# Varying an antibody against Mrr restriction endonuclease

The target is part of Mrr restriction endonuclease from Micrococcales.

Target sequence: MSDTANIVKESEVPIWPVFVIHVLRVLSTGETLHRRDIVSSAIDSAGLSKSARAETLNTGGLRSEQRLGWAISNLLKAGWIERPVRANYRITPVGRE

Starting antibody Fv, with heavy (H:) and light (L:) chains each numbered sequentially: VH: EVQLVESGGGLVQPGGSLRLSCAASGFTLSSYAMHWVRQAPGKGLEWVAYIIPIFGMKYYADSVKGRFTISADTSKNTAYLQMNSLRAEDTAVYYCARDEWTIYSWAIAYWGQGTLVTVSS VL: DIQMTQSPSSLSASVGDRVTITCRASQSDDSELAWYQQKPGKAPKLLIYSASRLQSGVPSRFSGSRSGTDFTLTISSLQPEDFATYYCQQHYPSTVTFGQGTKVEIK

Every structure and binding outcome here is a prediction, with no experiment behind it.

## H:tryptophan 106 to phenylalanine

In the model, does phenylalanine at H:106 tighten or loosen the complex? Neither; it is about unchanged.

This CDR-H3 residue lies against the target's Ile15, Trp16 and Pro17 both before and after. A smaller aromatic ring seems enough for this nonpolar patch. The starting design remains the baseline.

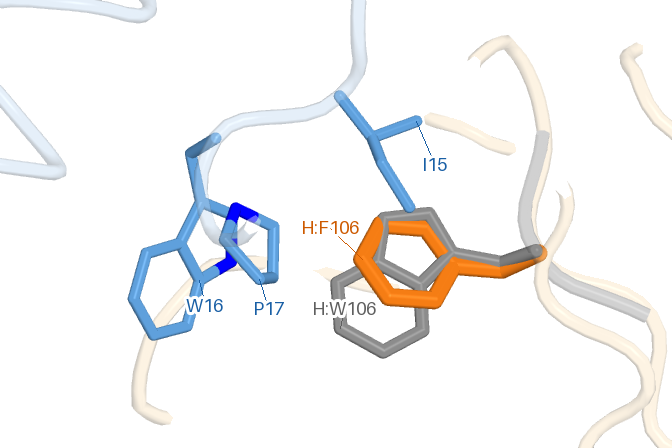
H:tryptophan 106 (old, gray) to phenylalanine (new, orange), beside the target's Ile15, Trp16 and Pro17 (blue). Each close-up shows one of several predicted models, with close polar atoms joined by dashes; the discussion ignores those that don't recur across predictions.

## H:isoleucine 52 to valine, H:phenylalanine 55 to serine and L:arginine 53 to tyrosine

Do these changes sacrifice predicted binding strength? Yes, strength is lost, and the baseline stays.

In CDR-H2, H:Ile52 originally touches the target's Trp16 and Pro17, while H:Phe55 covers its Val20, Ile21 and Trp80. In CDR-L2, L:Arg53 forms a salt bridge with the target's Glu10. The variant cannot be placed reliably. Losing hydrophobic bulk and a charge pair could both hurt, but their effects are inseparable here.

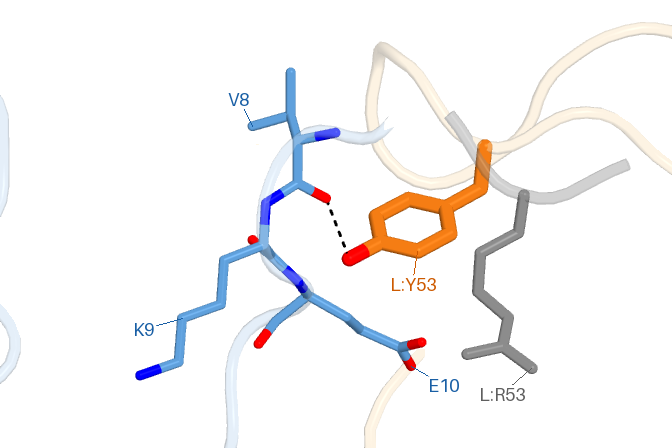
L:arginine 53 to tyrosine, with the target's Val8, Lys9 and Glu10.

## H:tyrosine 59 to glycine, H:serine 105 to aspartate and L:arginine 53 to serine

Is this variant predicted to raise affinity, lower it or be neutral? Neutral, so it is set aside.

Glycine gives up H:Tyr59's contact with the target's Trp16 and its hydrogen bond to Asn74. L:Ser53 loses hold of the target's Glu10, and H:105 still only grazes its Ile15. Some light-chain contacts also fade, while H:Phe55 gains a backbone hydrogen bond to the target's Trp80. The contacts do not readily explain why so much loss is tolerated.

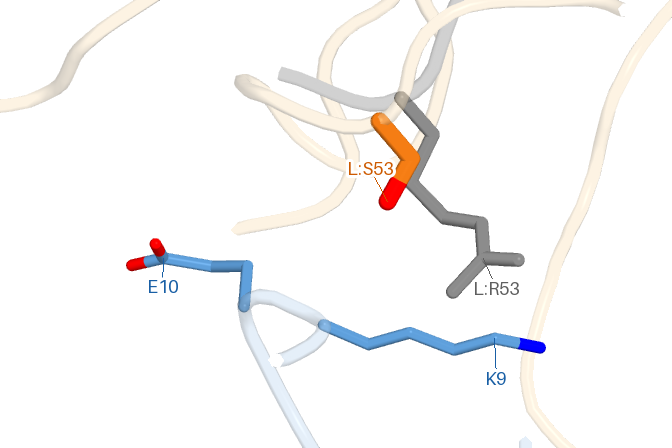
L:arginine 53 to serine, with the target's Lys9 and Glu10.

## L:arginine 53 to lysine

Does lysine at L:53 improve predicted binding? No; it is neither better nor worse.

Lysine keeps the positive charge and still touches the target's Glu10, but the salt bridge disappears. That bridge probably contributes little. The baseline keeps arginine.

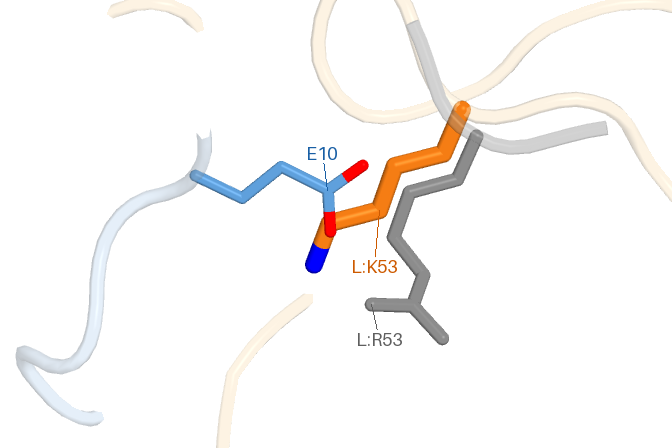
L:arginine 53 to lysine, with the target's Glu10.

## H:tyrosine 104 to glutamate

Would a design with glutamate at H:104 be expected to bind better or worse than the baseline? Worse, and the tyrosine stays.

The CDR-H3 tyrosine lies along a target loop, at Glu12, Val13 and Pro14. With glutamate, the model finds no dependable arrangement. A plausible reading is that the change removes a broad ring surface while bringing negative charge near the target's acidic Glu12.

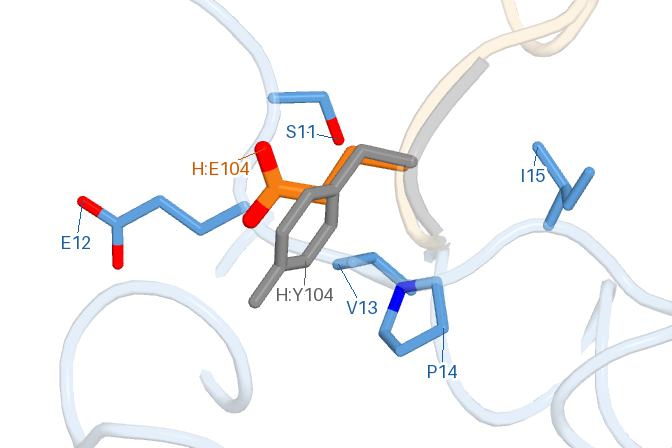
H:tyrosine 104 to glutamate, with the target's Glu12, Val13 and Pro14.

## H:isoleucine 103 to threonine, H:tryptophan 106 to leucine and L:aspartate 29 to glutamate

Do these changes tighten or loosen the modelled complex? Neither, and none is carried forward.

H:Thr103 loses the target's Val18 but keeps Pro14 and the backbone hydrogen bond with Ile15. H:Leu106 retains the target's Ile15 while letting go of Trp16 and Pro17. L:Glu29 meets the target's Leu57 and Asn58 much as aspartate does. Added contacts from H:Phe55 and L:Asp30 may offset the thinner packing.

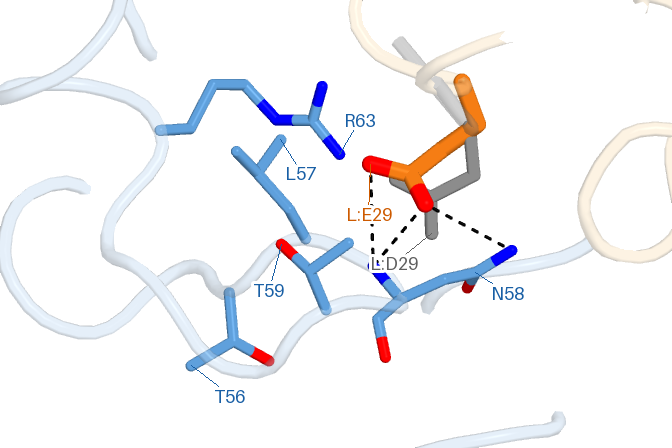
L:aspartate 29 to glutamate, with the target's Leu57, Asn58 and Arg63.

## H:tryptophan 106 to leucine and L:serine 31 to glutamine

Does this pair cost predicted strength? Yes, so the baseline is unchanged.

H:Trp106 normally covers the target's Ile15 through Pro17, and L:Ser31 just brushes its Arg63 and Arg67. The variant's position is too uncertain to read new contacts. Leucine was tolerated in the previous variant, which casts suspicion on the longer glutamine or the combination, though neither change is tested alone.

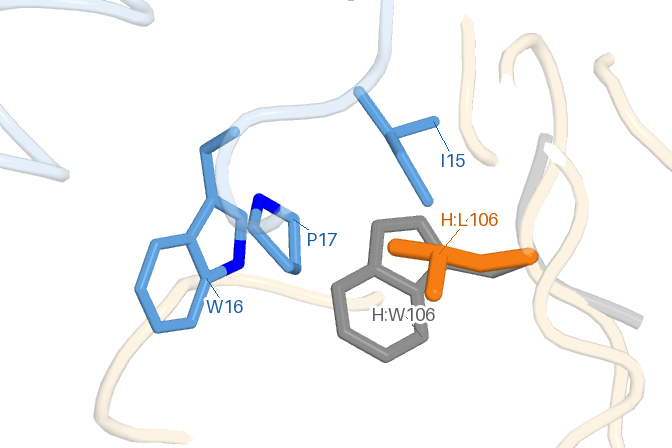
H:tryptophan 106 to leucine, with the target's Ile15, Trp16 and Pro17.

## H:isoleucine 54 to leucine

How does leucine at H:54 affect predicted affinity? It is neutral and is not kept.

Both side chains only skim the target's Trp80, so reshaping this CDR-H2 residue probably matters little. L:Asp29 and L:Asp30 pick up contacts elsewhere without an overall gain.

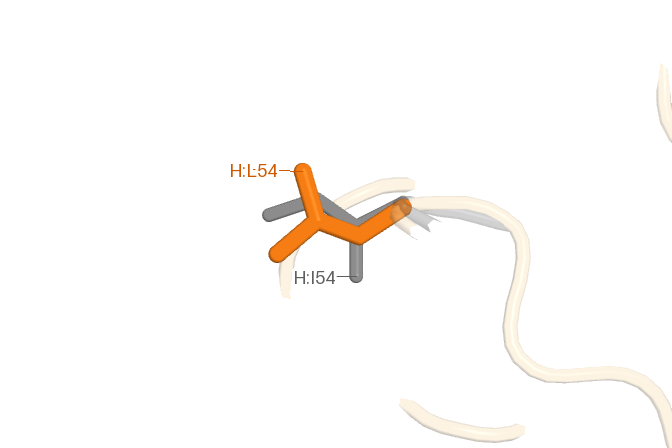
H:isoleucine 54 to leucine, with no target residue near enough to draw.

## H:isoleucine 103 to lysine and L:proline 93 to glycine

Is this pair an improvement in predicted binding? Yes, and it becomes the baseline.

H:Lys103 preserves isoleucine's contacts with the target's Pro14 and Val18, along with the backbone hydrogen bond to Ile15. Lysine's long hydrocarbon stem can stand in for a nonpolar side chain. In CDR-L3, glycine gives up proline's contact with the target's Trp16 and Trp70 but makes a backbone hydrogen bond to Trp16. Extra flexibility may permit that bond, though the credit belongs to the pair.

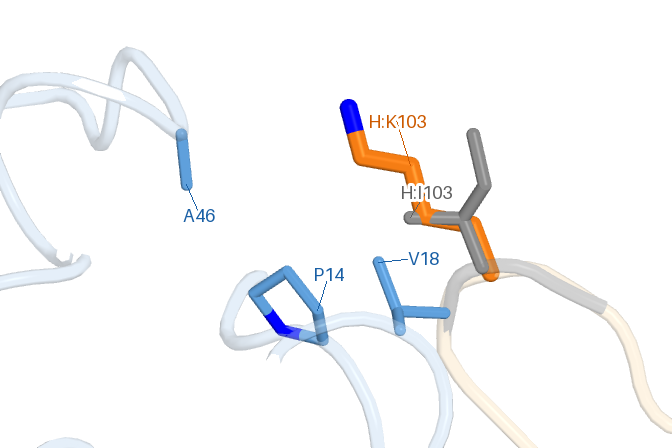
H:isoleucine 103 to lysine, with the target's Pro14, Val18 and Ala46.

## L:aspartate 30 to glutamate

Should glutamate at L:30 bind better or worse than the new baseline? It is predicted to bind about the same, so aspartate stays.

Either acid in this CDR-L1 position forms salt bridges with the target's Arg63 and Arg67. Glutamate keeps the target's Trp70 but loses Leu57, while L:Ser31 gains a hydrogen bond to Arg67. The extra length brings no apparent advantage.

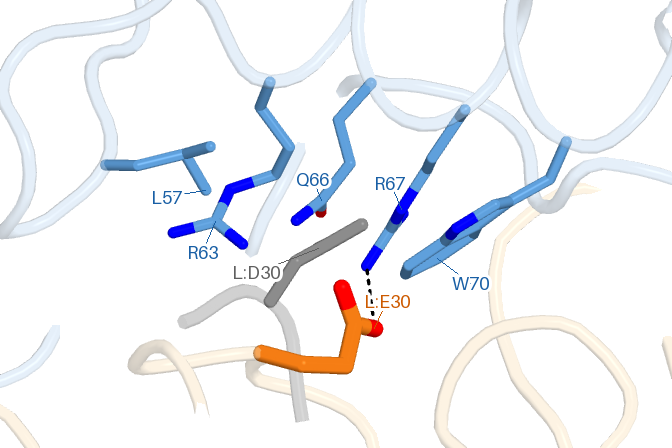
L:aspartate 30 to glutamate, with the target's Leu57, Arg63, Arg67 and Trp70.

## H:methionine 57 to phenylalanine

In the model, does phenylalanine at H:57 tighten or loosen the complex? It tightens it, and joins the baseline.

Methionine touches the target's Trp16 and Asn74. Phenylalanine keeps both and extends to Ala78, suggesting that a broad, rigid ring fills this space between helical residues better than a flexible chain. Elsewhere, L:Asp30 gains a hydrogen bond to the target's Gln66.

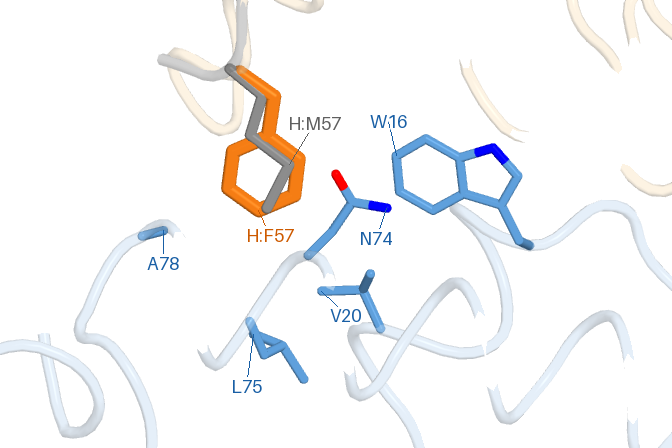
H:methionine 57 to phenylalanine, with the target's Trp16, Asn74 and Ala78.

## H:isoleucine 54 to arginine, L:aspartate 30 to glycine and L:serine 94 to threonine

Does this trio sacrifice predicted strength? No, strength improves, and all three are carried forward.

H:Arg54 lightly meets the target's Ile21, where isoleucine had no lasting contact. L:Thr94 settles against the target's Trp16, which serine only brushed. L:Gly30 abandons aspartate's whole network, including the salt bridges to the target's Arg63 and Arg67.

However, L:Asp29 leaves the target's Leu57 and Asn58 to pair with Arg67, and L:Ser31 hydrogen-bonds to that arginine too. Glycine may let the loop rearrange, but no single change can claim the gain.

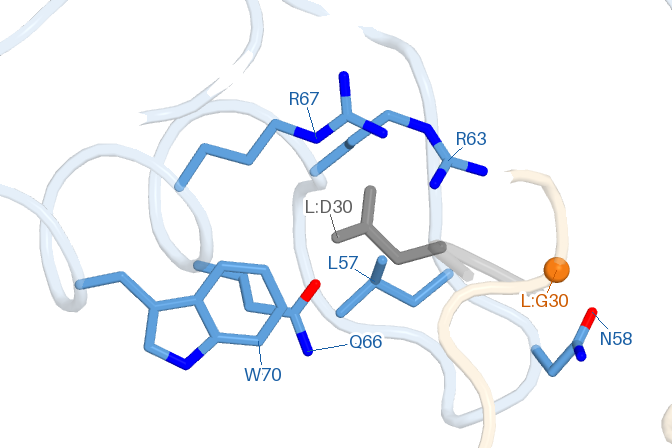
L:aspartate 30 to glycine, with the target's Arg63, Gln66, Arg67 and Trp70.

## H:phenylalanine 55 to proline

Is proline at H:55 predicted to enhance affinity, reduce it or be neutral? It reduces it sharply, and phenylalanine stays.

Proline keeps the target's Trp80 but loses Val20 and Ile21. Neighbouring H:Phe57 loses the target's Trp80, and the light chain slips from its Val8. Proline is probably too short to span this hydrophobic patch, and its constrained backbone may distort CDR-H2.

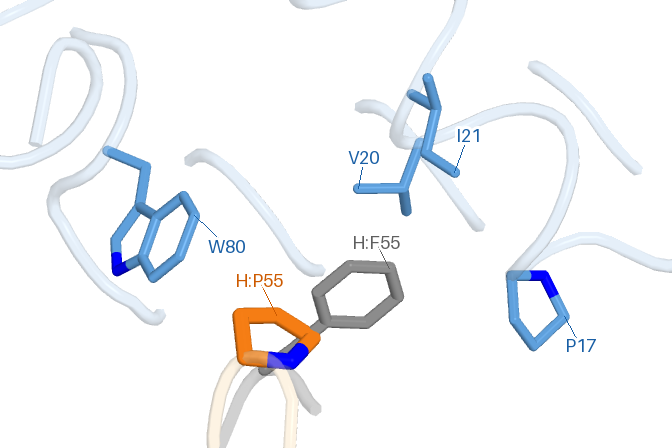
H:phenylalanine 55 to proline, with the target's Val20, Ile21 and Trp80.

## L:arginine 53 to lysine, on the current baseline

Does lysine improve predicted binding in this setting? No; it is neither better nor worse, and arginine remains.

This time lysine preserves the salt bridge to the target's Glu10, while framework residue L:Arg66 loses a hydrogen bond to the target's Asn58. Lysine comes out level with or without the bridge, which again suggests a forgiving position.

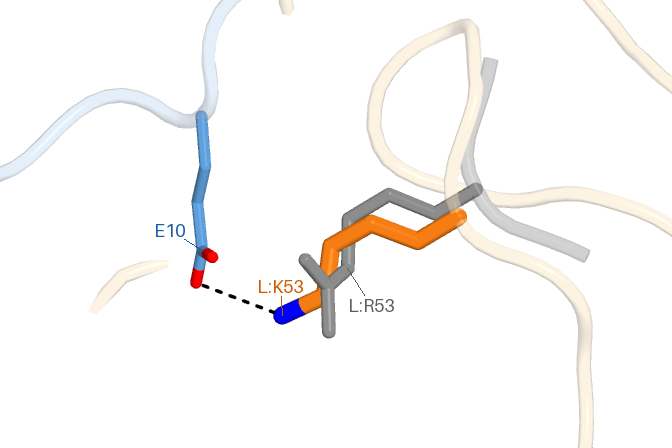
L:arginine 53 to lysine, with the target's Glu10.

## L:glutamate 32 to tryptophan

Would tryptophan at L:32 be expected to bind better or worse? Much worse, so it is dropped.

The CDR-L1 glutamate forms a salt bridge with the target's Arg67. Tryptophan rests against that arginine and Ile15 but supplies no countercharge. The added surface apparently cannot make up for the lost charge pairing, and the ring's bulk may also fit poorly.

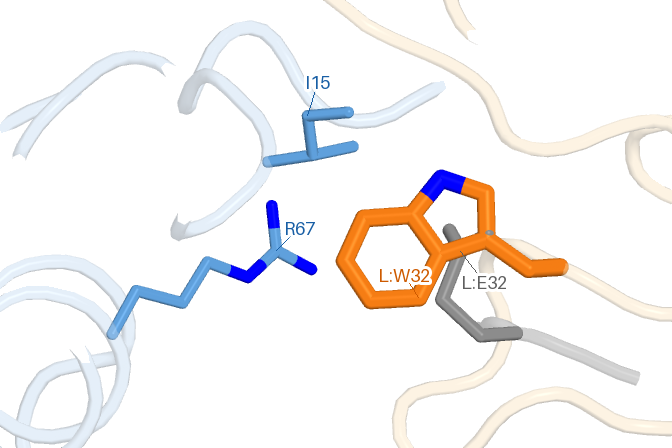
L:glutamate 32 to tryptophan, with the target's Ile15 and Arg67.

## H:phenylalanine 55 to methionine and H:serine 105 to tyrosine

Does this pair tighten or loosen the modelled complex? It loosens it, and the baseline stands.

H:Met55 keeps the target's Val20 and Ile21 and adds Pro17, but loses Trp80. H:Tyr105, like serine, hardly reaches the target's Ile15, and light-chain contacts with its Val8 disappear. Losing the ring at H:55 is a plausible cause, consistent with the proline result, although the tyrosine may contribute.

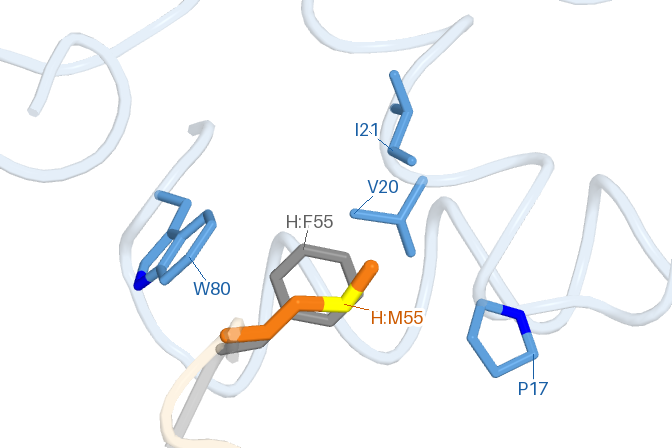
H:phenylalanine 55 to methionine, with the target's Pro17, Val20, Ile21 and Trp80.

## H:tryptophan 101 to arginine

Does arginine at H:101 give up predicted strength? No, strength improves, and this becomes the baseline.

The CDR-H3 tryptophan sits against the target's Ile15 and Pro17, whereas arginine only grazes them. The contacts do not explain the gain. Positive charge might suit the nearby acidic target loop, but no new salt bridge appears.

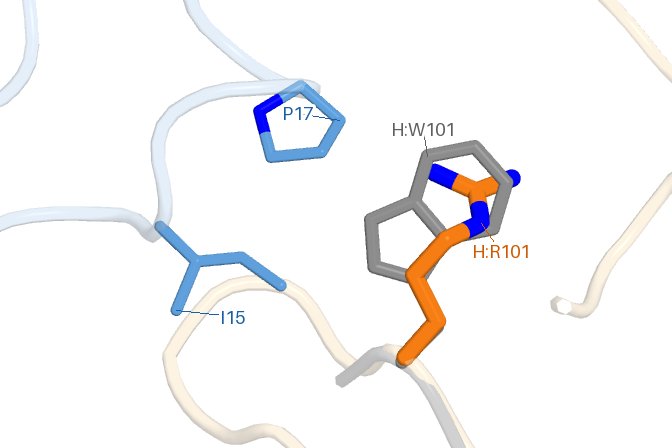
H:tryptophan 101 to arginine, with the target's Ile15 and Pro17.

## H:lysine 103 to tyrosine, H:tyrosine 104 to tryptophan and H:serine 105 to leucine

What does this trio do to predicted affinity? It reduces it greatly and is not kept.

In the baseline, H:Lys103 and H:Tyr104 follow the target's Glu12 through Pro14, with a backbone hydrogen bond from H:103 to Ile15. H:Ser105 makes only glancing contact. No trustworthy placement emerges for the variant. Enlarging three consecutive residues may crowd this close fit, but the individual effects are unknown.

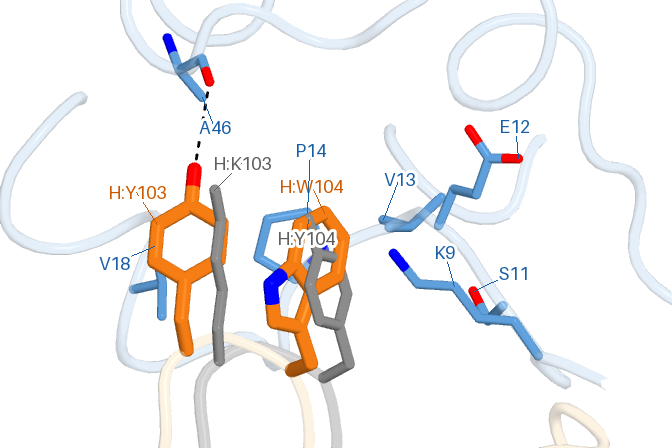
H:tyrosine 104 to tryptophan and H:lysine 103 to tyrosine, with the target's Glu12, Val13, Pro14 and Val18.

## The best design and what the target wants

The best design is the baseline reached with H:tryptophan 101 to arginine. It also carries H:Arg54, H:Phe57, H:Lys103, L:Gly30, L:Gly93 and L:Thr94. It is predicted to bind far better than the start, with a confidently modelled interface.

Final sequence: VH: EVQLVESGGGLVQPGGSLRLSCAASGFTLSSYAMHWVRQAPGKGLEWVAYIIPRFGFKYYADSVKGRFTISADTSKNTAYLQMNSLRAEDTAVYYCARDERTKYSWAIAYWGQGTLVTVSS VL: DIQMTQSPSSLSASVGDRVTITCRASQSDGSELAWYQQKPGKAPKLLIYSASRLQSGVPSRFSGSRSGTDFTLTISSLQPEDFATYYCQQHYGTTVTFGQGTKVEIK

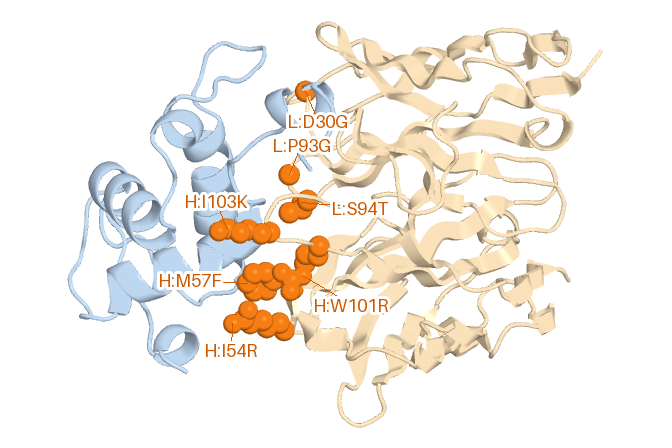
The final complex, with the target pale blue, the binder pale orange and side chains that differ from the start as orange spheres.

The predictions favor hydrophobic cover for the target's Trp16, Pro17, Val20, Ile21, Ala78 and Trp80. Phenylalanines at H:55 and H:57 provide much of it, supported by H:Ile52 and an aromatic ring at H:106. L:Gly93 and L:Thr94 meet the target's Trp16 through a backbone hydrogen bond and side-chain contact.

Along the target's Glu12 to Ile15 loop, they favor tyrosine at H:104 and a residue at H:103, such as lysine, that preserves the backbone hydrogen bond. Arginine is preferred to tryptophan at H:101, for unclear reasons.

Near the target's Arg63 and Arg67, they favor acidic and small polar residues in CDR-L1. L:Asp29 makes the final salt bridges, helped by a hydrogen bond from L:Ser31, so L:30 need not be charged. Glutamate at L:32 fares much better than tryptophan, although it makes no clear contact in the final model. H:Tyr59 and L:Arg53 touch the target but appear more dispensable.

The predictions argue against replacing the ring at H:55, putting an acid at H:104 or tryptophan at L:32, and enlarging H:103 through H:105 all at once.